The target is a thioredoxin family protein from Halomicrobium.

Target sequence: MSVTLKDFYADWCGPCKTQDPILEELEEDWPDVDFEKVDVDEEQDVANEYQVRSLPTLVVENDDGVVERFVGVTQRDDLEEALQTAEA

Starting minibinder sequence: DNFKSIEELLDALRALQNTDEFKKVKRDNPEAYKLLQKIYDRIKESGGKYDDELDAAFDEAYDYIMQNGTKEDRKFFYQYGYYYNEWYKSQ

In silico complex, binder last:
């Protein structure tokens, strides 16, 4: 399975800055996952496709579709559980 | 951020409404303003309960603002969503 974690953010989003270091550390331990940042102001079509209503929103997906969606600052353990599920 | 009461959520939303940037939304895009106000009014009426009417208010605002809104209109929509979600998570 190809696994992607999409991070929907904006430059003006304070909580997104709290999320950033969590994702940076996670990425070091999950090199086979594609960590994709989606700027909702630059990629409105992608934000619309995922109907993002709040920032940050994190979406873990694989070849079969969305595995899990997280709204708000999300801690490493919850993200890792979703990534493990997505790889299975 | 934590909201310990519905009054704190409503105060945070009113603080957004009182900014110069929000007053510009009201002036320049009154439909976006109305839709954001509808979300606020439903939160106030329901005491923060997430129900079909609040969900519909968010959907209507989303559909309009993402197609027709400026960057600032979208920013306020996302801020309303953020504050409500922080309230909801603390319940």
């Amino acid at each position: 399975m190809s696994v992607t974690l999409k991070d929907f953010y904006a430059d003006w989003c304070g909580p997104c800055k709290t999320q950033d270091p969590i994702l940076e550390e996670l990425e070091e331990d999950w090199p086979d996952v594609d960590f994709e940042k989606v700027d909702v102001d630059e990629e409105q079509d992608v934000a619309n496709e995922y109907q993002v209503r709040s920032l940050p929103t994190l979406v873990v997906e694989n070849d079969d579709g969305v595995v899990e969606r997280f709204v708000g600052v999300t801690q490493r353990d919850d993200l890792e559980e979703a990534l493990q599920t997505a790889e299975a | 951020d934590n909201f310990k009461s519905i009054e704190e959520l409503l105060d945070a939303l009113r603080a957004l409404q009182n900014t110069d940037e929000f007053k510009k939304v009201k002036r320049d895009n009154p439909e976006a303003y109305k839709l954001l106000q509808k979300i606020y009014d439903r939160i106030k009426e329901s005491g923060g309960k997430y129900d079909d009417e609040l969900d519909a208010a968010f959907d209507e605002a989303y559909d309009y603002i993402m197609q027709n809104g400026t960057k600032e209109d979208r920013k306020f929509f996302y801020q309303y969503g953020y504050y409500y979600n922080e309230w909801y998570k603390s319940q």

All structures and effects described here come from computation, and none has been confirmed by experiment.

## Step 1: position 59

Changing D to E at position 59, in the binder's fourth helix, leaves the modelled interaction about as strong as before. D59 forms a salt bridge with the target's R53, whereas E59, with the same charge on a longer side chain, only grazes it. The binder's D55 also pairs with R53, which may cushion the loss. The starting sequence remains the working design.

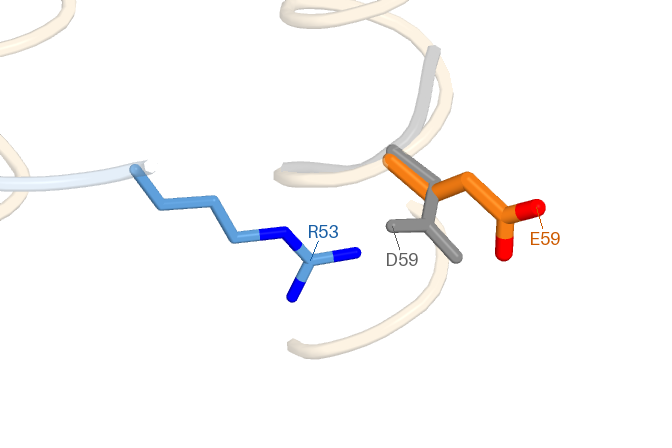
D to E at binder position 59 beside the target's R53, with the old side chain in gray, the new one in orange and the target in blue. Each close-up shows one of several predicted models, with close polar atoms joined by dashes; some don't hold up in repeat predictions, and the text doesn't count them.

## Step 2: positions 31 and 72

This step combines E to K at position 31, in helix 3, with E to I at position 72, in helix 5. The modelled interface improves. Neither position holds a steady contact with the target before or after, and the binder's Y82 loses a backbone hydrogen bond to the target's S54, so the contacts do not explain the gain. Removing two acids may suit this acidic target, though neither change can be credited alone. Both enter the working design.

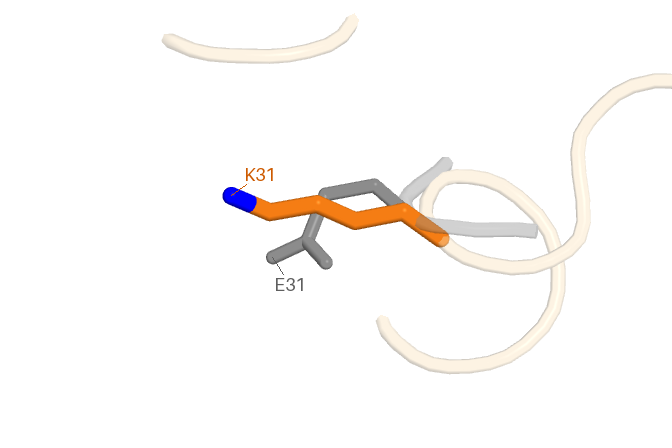
E to K at binder position 31, with no target residue near enough to be drawn.

## Step 3: position 74

Replacing R with S at position 74, in helix 5, is expected to reduce affinity. R74 makes a salt bridge with the target's D41 and lies against its Q44, while S74 only brushes D41. Serine probably lacks both the reach and the positive charge that this site rewards. The working design keeps R74.

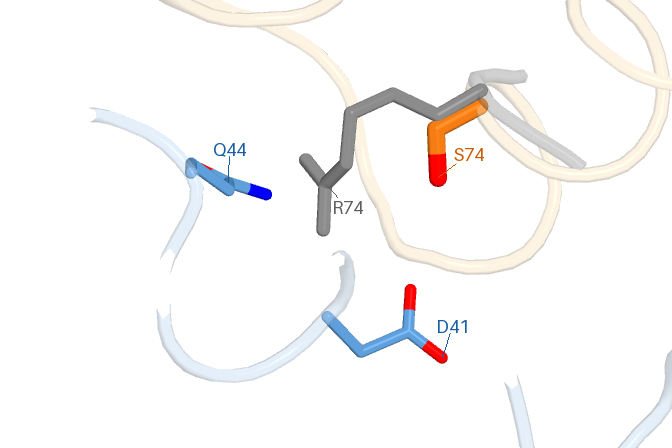
R to S at binder position 74, with the target's D41 and Q44.

## Step 4: position 55

With D changed to E at position 55, in helix 4, the modelled interaction gets much stronger. D55 has a salt bridge with the target's R53, yet E55 makes no lasting contact with the target, and the binder's Y62 also loses its hydrogen bond to the target's N48. These losses do not account for the gain. Glutamate generally favors a helix more than aspartate does, which is one possible contribution. E55 is carried forward.

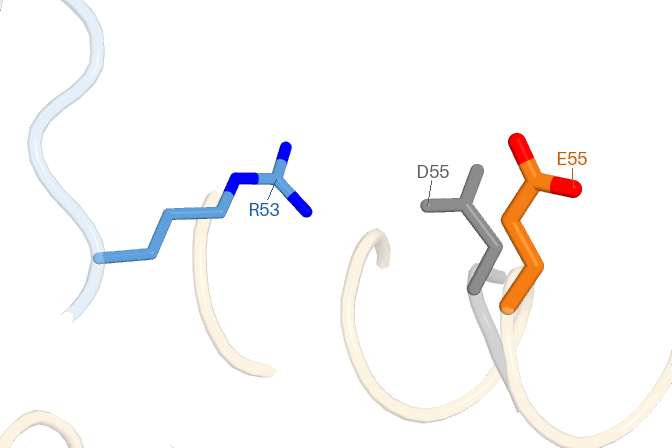
D to E at binder position 55, with the target's R53.

## Step 5: positions 59 and 74

D to N at position 59 and R to E at position 74 are together predicted to destabilize the complex severely. The binder can no longer be placed reliably on the target. Beforehand, D59 pairs with the target's R53, while R74 pairs with its D41 and hydrogen-bonds to its Q44. One change neutralizes a salt bridge partner and the other reverses one, so either could be responsible. Both are discarded.

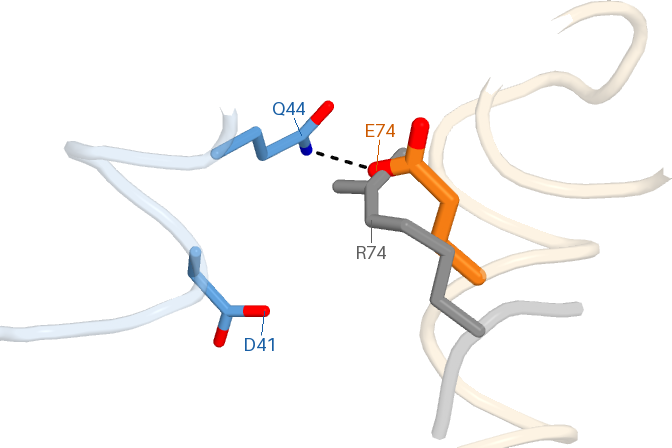
R to E at binder position 74, with the target's D41 and Q44.

## Step 6: positions 77 and 86

Two changes in helix 5, F to Y at position 77 and E to H at position 86, give a variant that underperforms by a wide margin in silico. Y77 rests against the target's R53 just as F77 does, and H86 gives up the faint contact of E86 with the target's G72.

Elsewhere, the binder's Y62 leaves R53 and gains hydrogen bonds to the target's N48 and A47 backbone, while the binder's N85 loses its hydrogen bond to the target's S54. This suggests a less favorable seating, which cannot be assigned to either change alone. Neither is kept.

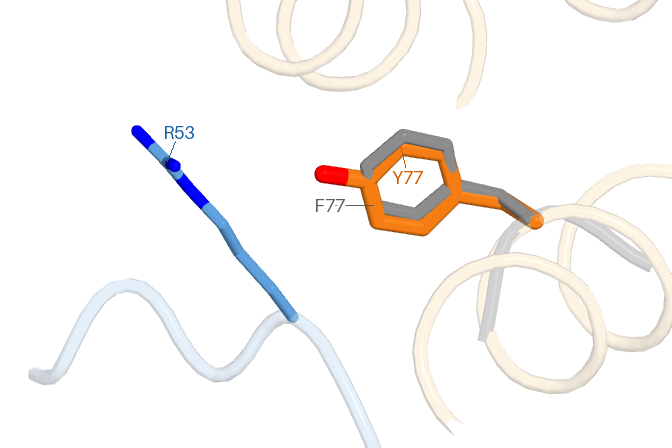
F to Y at binder position 77, with the target's R53.

## Step 7: positions 77 and 87

Here F to Y at position 77 comes with W to F at position 87, also in helix 5. The modelled interface deteriorates sharply. The ring at 77 stays on the target's R53, and neither residue at 87 steadily touches the target. Again the binder's Y62 trades the target's R53 for N48, and the binder's N85 loses its bond to the target's S54. The shared tyrosine is a suspect, but each partner change could also disturb the helix. The working design stays as it is.

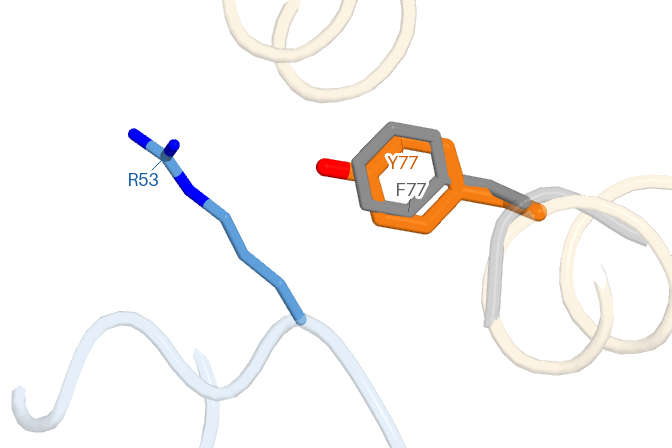
F to Y at binder position 77, shown against R53 of the target.

## Step 8: position 74

On its own, R to E at position 74 is expected to reduce affinity drastically. R74 ties the binder to the target's D41 and Q44, and with E74 no dependable binding arrangement emerges. An acid facing D41 plausibly turns attraction into repulsion. This change would therefore suffice to explain step 5, leaving the effect of N59 unknown. R74 stays.

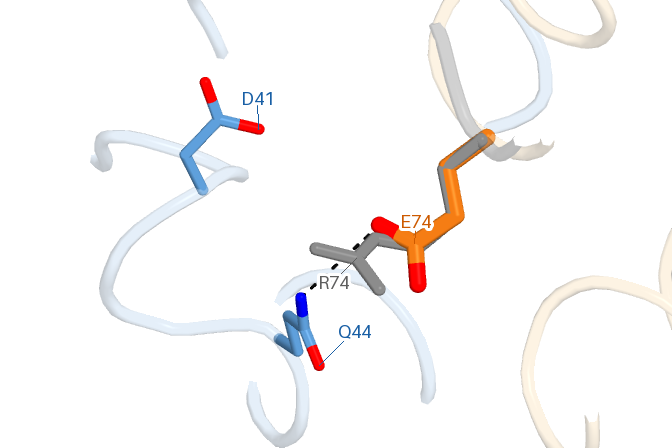
R to E at binder position 74, drawn with D41 and Q44 of the target.

## Step 9: position 74

When R becomes Q at position 74, the modelled interaction gets far weaker, and the binder's placement is again uncertain. Glutamine can donate hydrogen bonds but cannot replace the salt bridge to the target's D41. Since serine, glutamate and glutamine all fall short, the site appears to need a positive charge, and merely avoiding repulsion is not enough. The change is dropped.

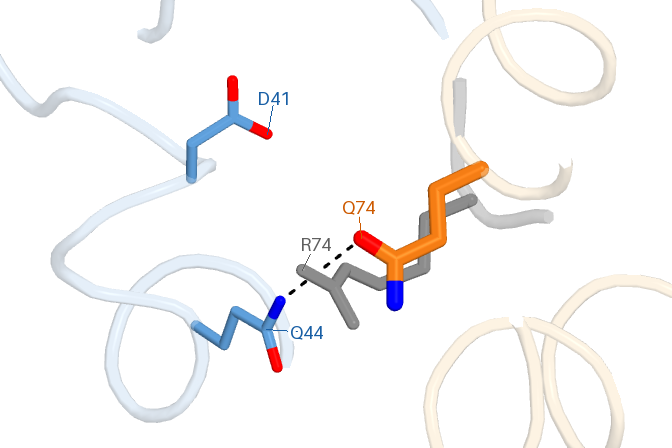
R to Q at binder position 74, with the target's D41 and Q44.

## Step 10: positions 66 and 79

M to F at position 66, in helix 4, is paired with Q to K at position 79, in helix 5. The variant underperforms badly in silico. F66 loses the light touch of M66 on the target's N48, while K79 packs against the target's W12, which Q79 only skims. The binder's Y62 leaves the target's Q51 and bonds to N48, and the binder's Y82 regains its backbone bond to the target's S54. The added contacts evidently do not compensate, and the cause remains unclear. Neither change is retained.

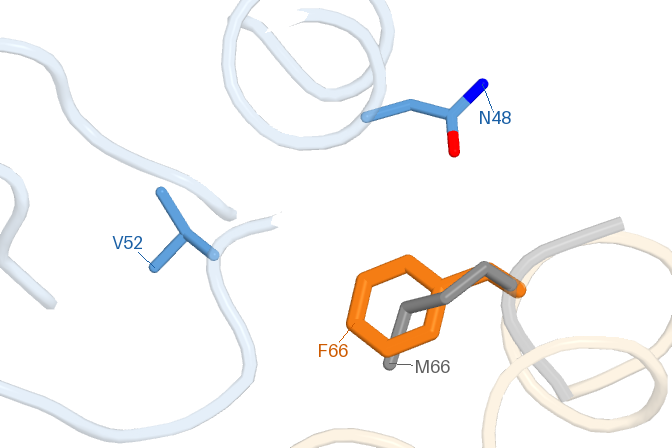
M to F at binder position 66, with the target's N48 and V52.

## Step 11: position 85

Changing N to G at position 85, late in helix 5, is predicted to destabilize the complex. N85 hydrogen-bonds to the target's S54 and sits against its V71, and G85 keeps neither contact. Losing the side chain likely explains the result, and glycine may also loosen the helix. The working design retains N85.

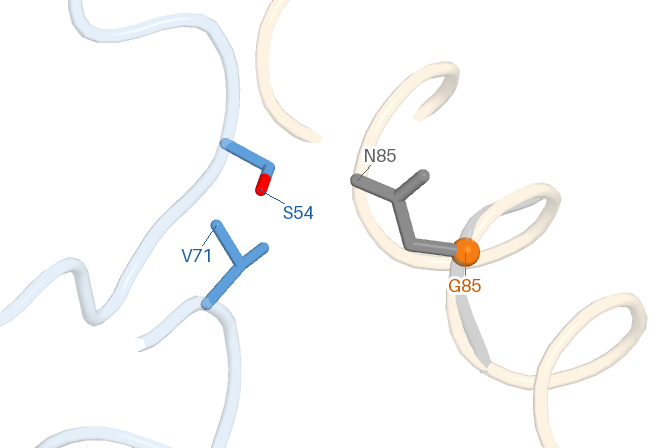
N to G at binder position 85, with the target's S54 and V71.

## Step 12: position 71

With K replaced by E at position 71, near the start of helix 5, the modelled interface deteriorates greatly. K71 lies against the target's D41. E71 does too, and also reaches the target's W12, but it brings a negative charge close to that of D41. Repulsion probably outweighs both the extra packing and the new contacts of the binder's Y62 with the target's N48. K71 is kept.

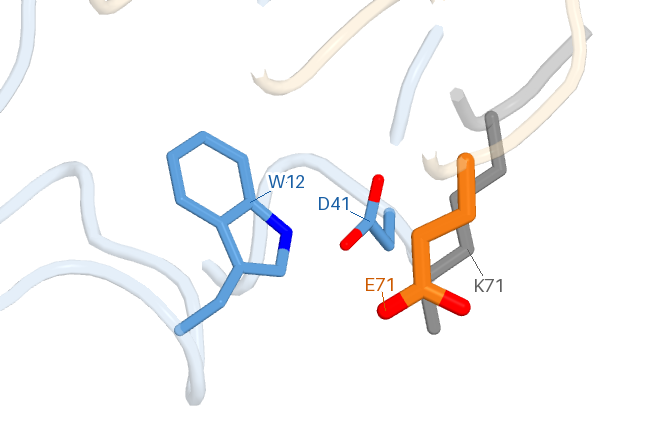
K to E at binder position 71, with the target's W12 and D41.

## Step 13: positions 58 and 78

F to I at position 58, in helix 4, and Y to M at position 78, in helix 5, together make the modelled interaction weaker. Either residue at 58 only grazes the target's R53. Y78 nestles among the target's W12, V40, V52, R53, S54 and L55, and M78 keeps these contacts except for V40. A slimmer, flexible side chain may fill this pocket less well than a ring, although I58 could contribute too. Both changes are set aside.

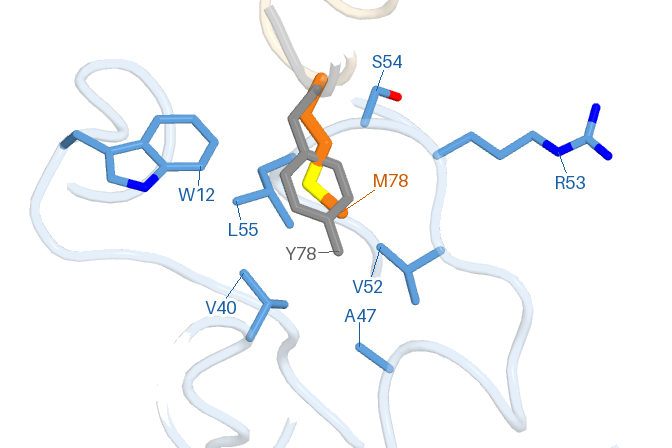
Y to M at binder position 78, with the target's W12, V40, A47, V52, R53, S54 and L55.

## Step 14: positions 59 and 78

D to G at position 59, combined with Y to D at position 78, is expected to reduce affinity steeply. The complex has no trustworthy predicted arrangement. G59 cannot make the salt bridge to the target's R53, and D78 offers a short, charged group to the largely hydrophobic pocket that Y78 fills. Both are plausible liabilities, and their effects cannot be separated. The working design is unchanged.

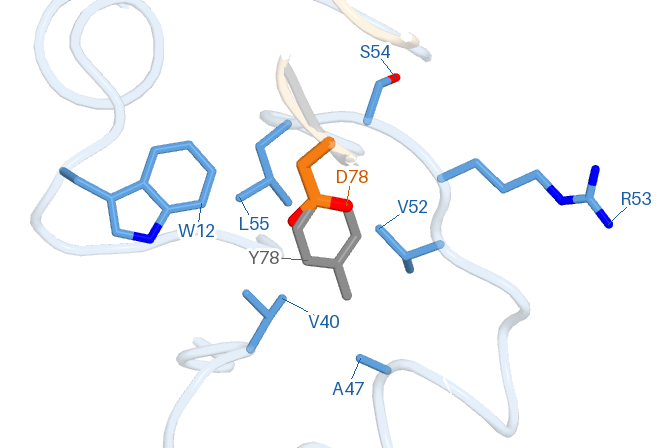
Y to D at binder position 78, laid onto the earlier design's pose, with the target's W12, V40, A47, V52, R53, S54 and L55.

## Step 15: position 58

Changing F to D at position 58 is predicted to stabilize the complex. F58 makes only glancing contact with the target's R53, whereas D58 forms a salt bridge with it, alongside that of the binder's D59. An acid seems to use this spot better than a hydrophobic group that hardly reaches the arginine. D58 joins the working design.

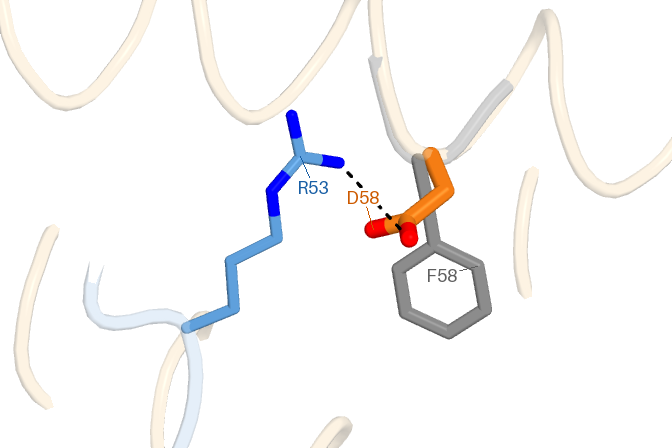
F to D at binder position 58, with the target's R53.

## Step 16: position 77

F to Y at position 77, now alone, leaves the modelled interface essentially level. Both rings pack against the target's R53, so the added hydroxyl seems to offer little. This points toward the partner changes, or the combinations, as the trouble in steps 6 and 7, although those variants also lacked D58. F77 stays.

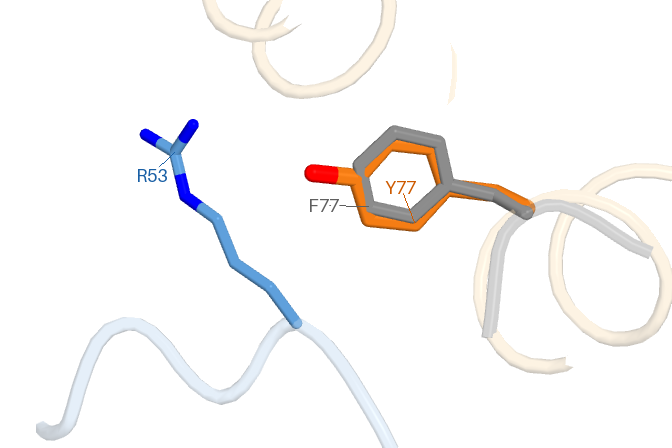
F to Y at binder position 77, next to the target's R53.

## What the predictions favor

The best design carries E to K at position 31, D to E at 55, F to D at 58 and E to I at 72. It far outperforms the starting design in silico, with a confidently predicted interface.

Final sequence: DNFKSIEELLDALRALQNTDEFKKVKRDNPKAYKLLQKIYDRIKESGGKYDDELEAADDEAYDYIMQNGTKIDRKFFYQYGYYYNEWYKSQ

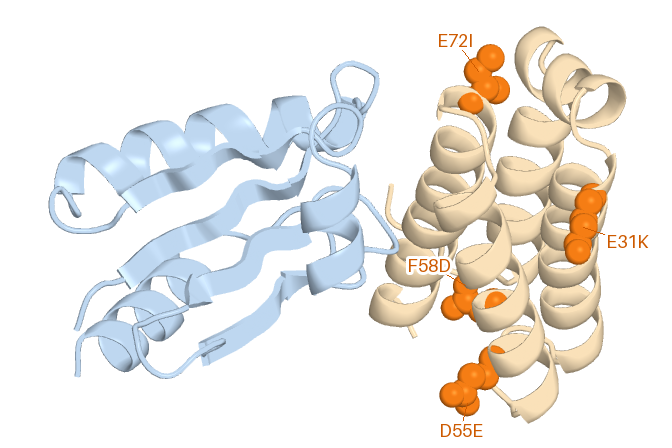
The whole final complex, with the target in pale blue, the binder in pale orange and side chains that differ from the start as orange spheres.

Binder helices 4 and 5 carry the modelled interface. Around the target's R53, the predictions favor aspartates at binder positions 58 and 59, though glutamate is tolerated at 59, with the rings of Y62 and F77 or Y77 packed alongside. At binder position 55 they prefer glutamate, for reasons the contacts do not reveal. Opposite the target's D41 they favor positive side chains, namely K71 and R74, the latter also bonding to the target's Q44.

Between these charged sites, the large ring of the binder's Y78 appears to suit the pocket formed by the target's W12, V40 and V52 through L55. The binder's N85 supplies a useful polar side chain at the target's S54 and V71. The binder's K75 and Q79 on the target's W12, Y82 on its P15 and K89 at its V71 backbone complete the interface, though none was changed alone.

The predictions argue against acids at binder positions 71 and 74, neutral residues at 74, glycine at 85 and, less certainly, smaller side chains at 78. Extra contacts are no guarantee of progress: the hydrogen bond from the binder's Y62 to the target's N48 returns in several variants with much weaker modelled interactions.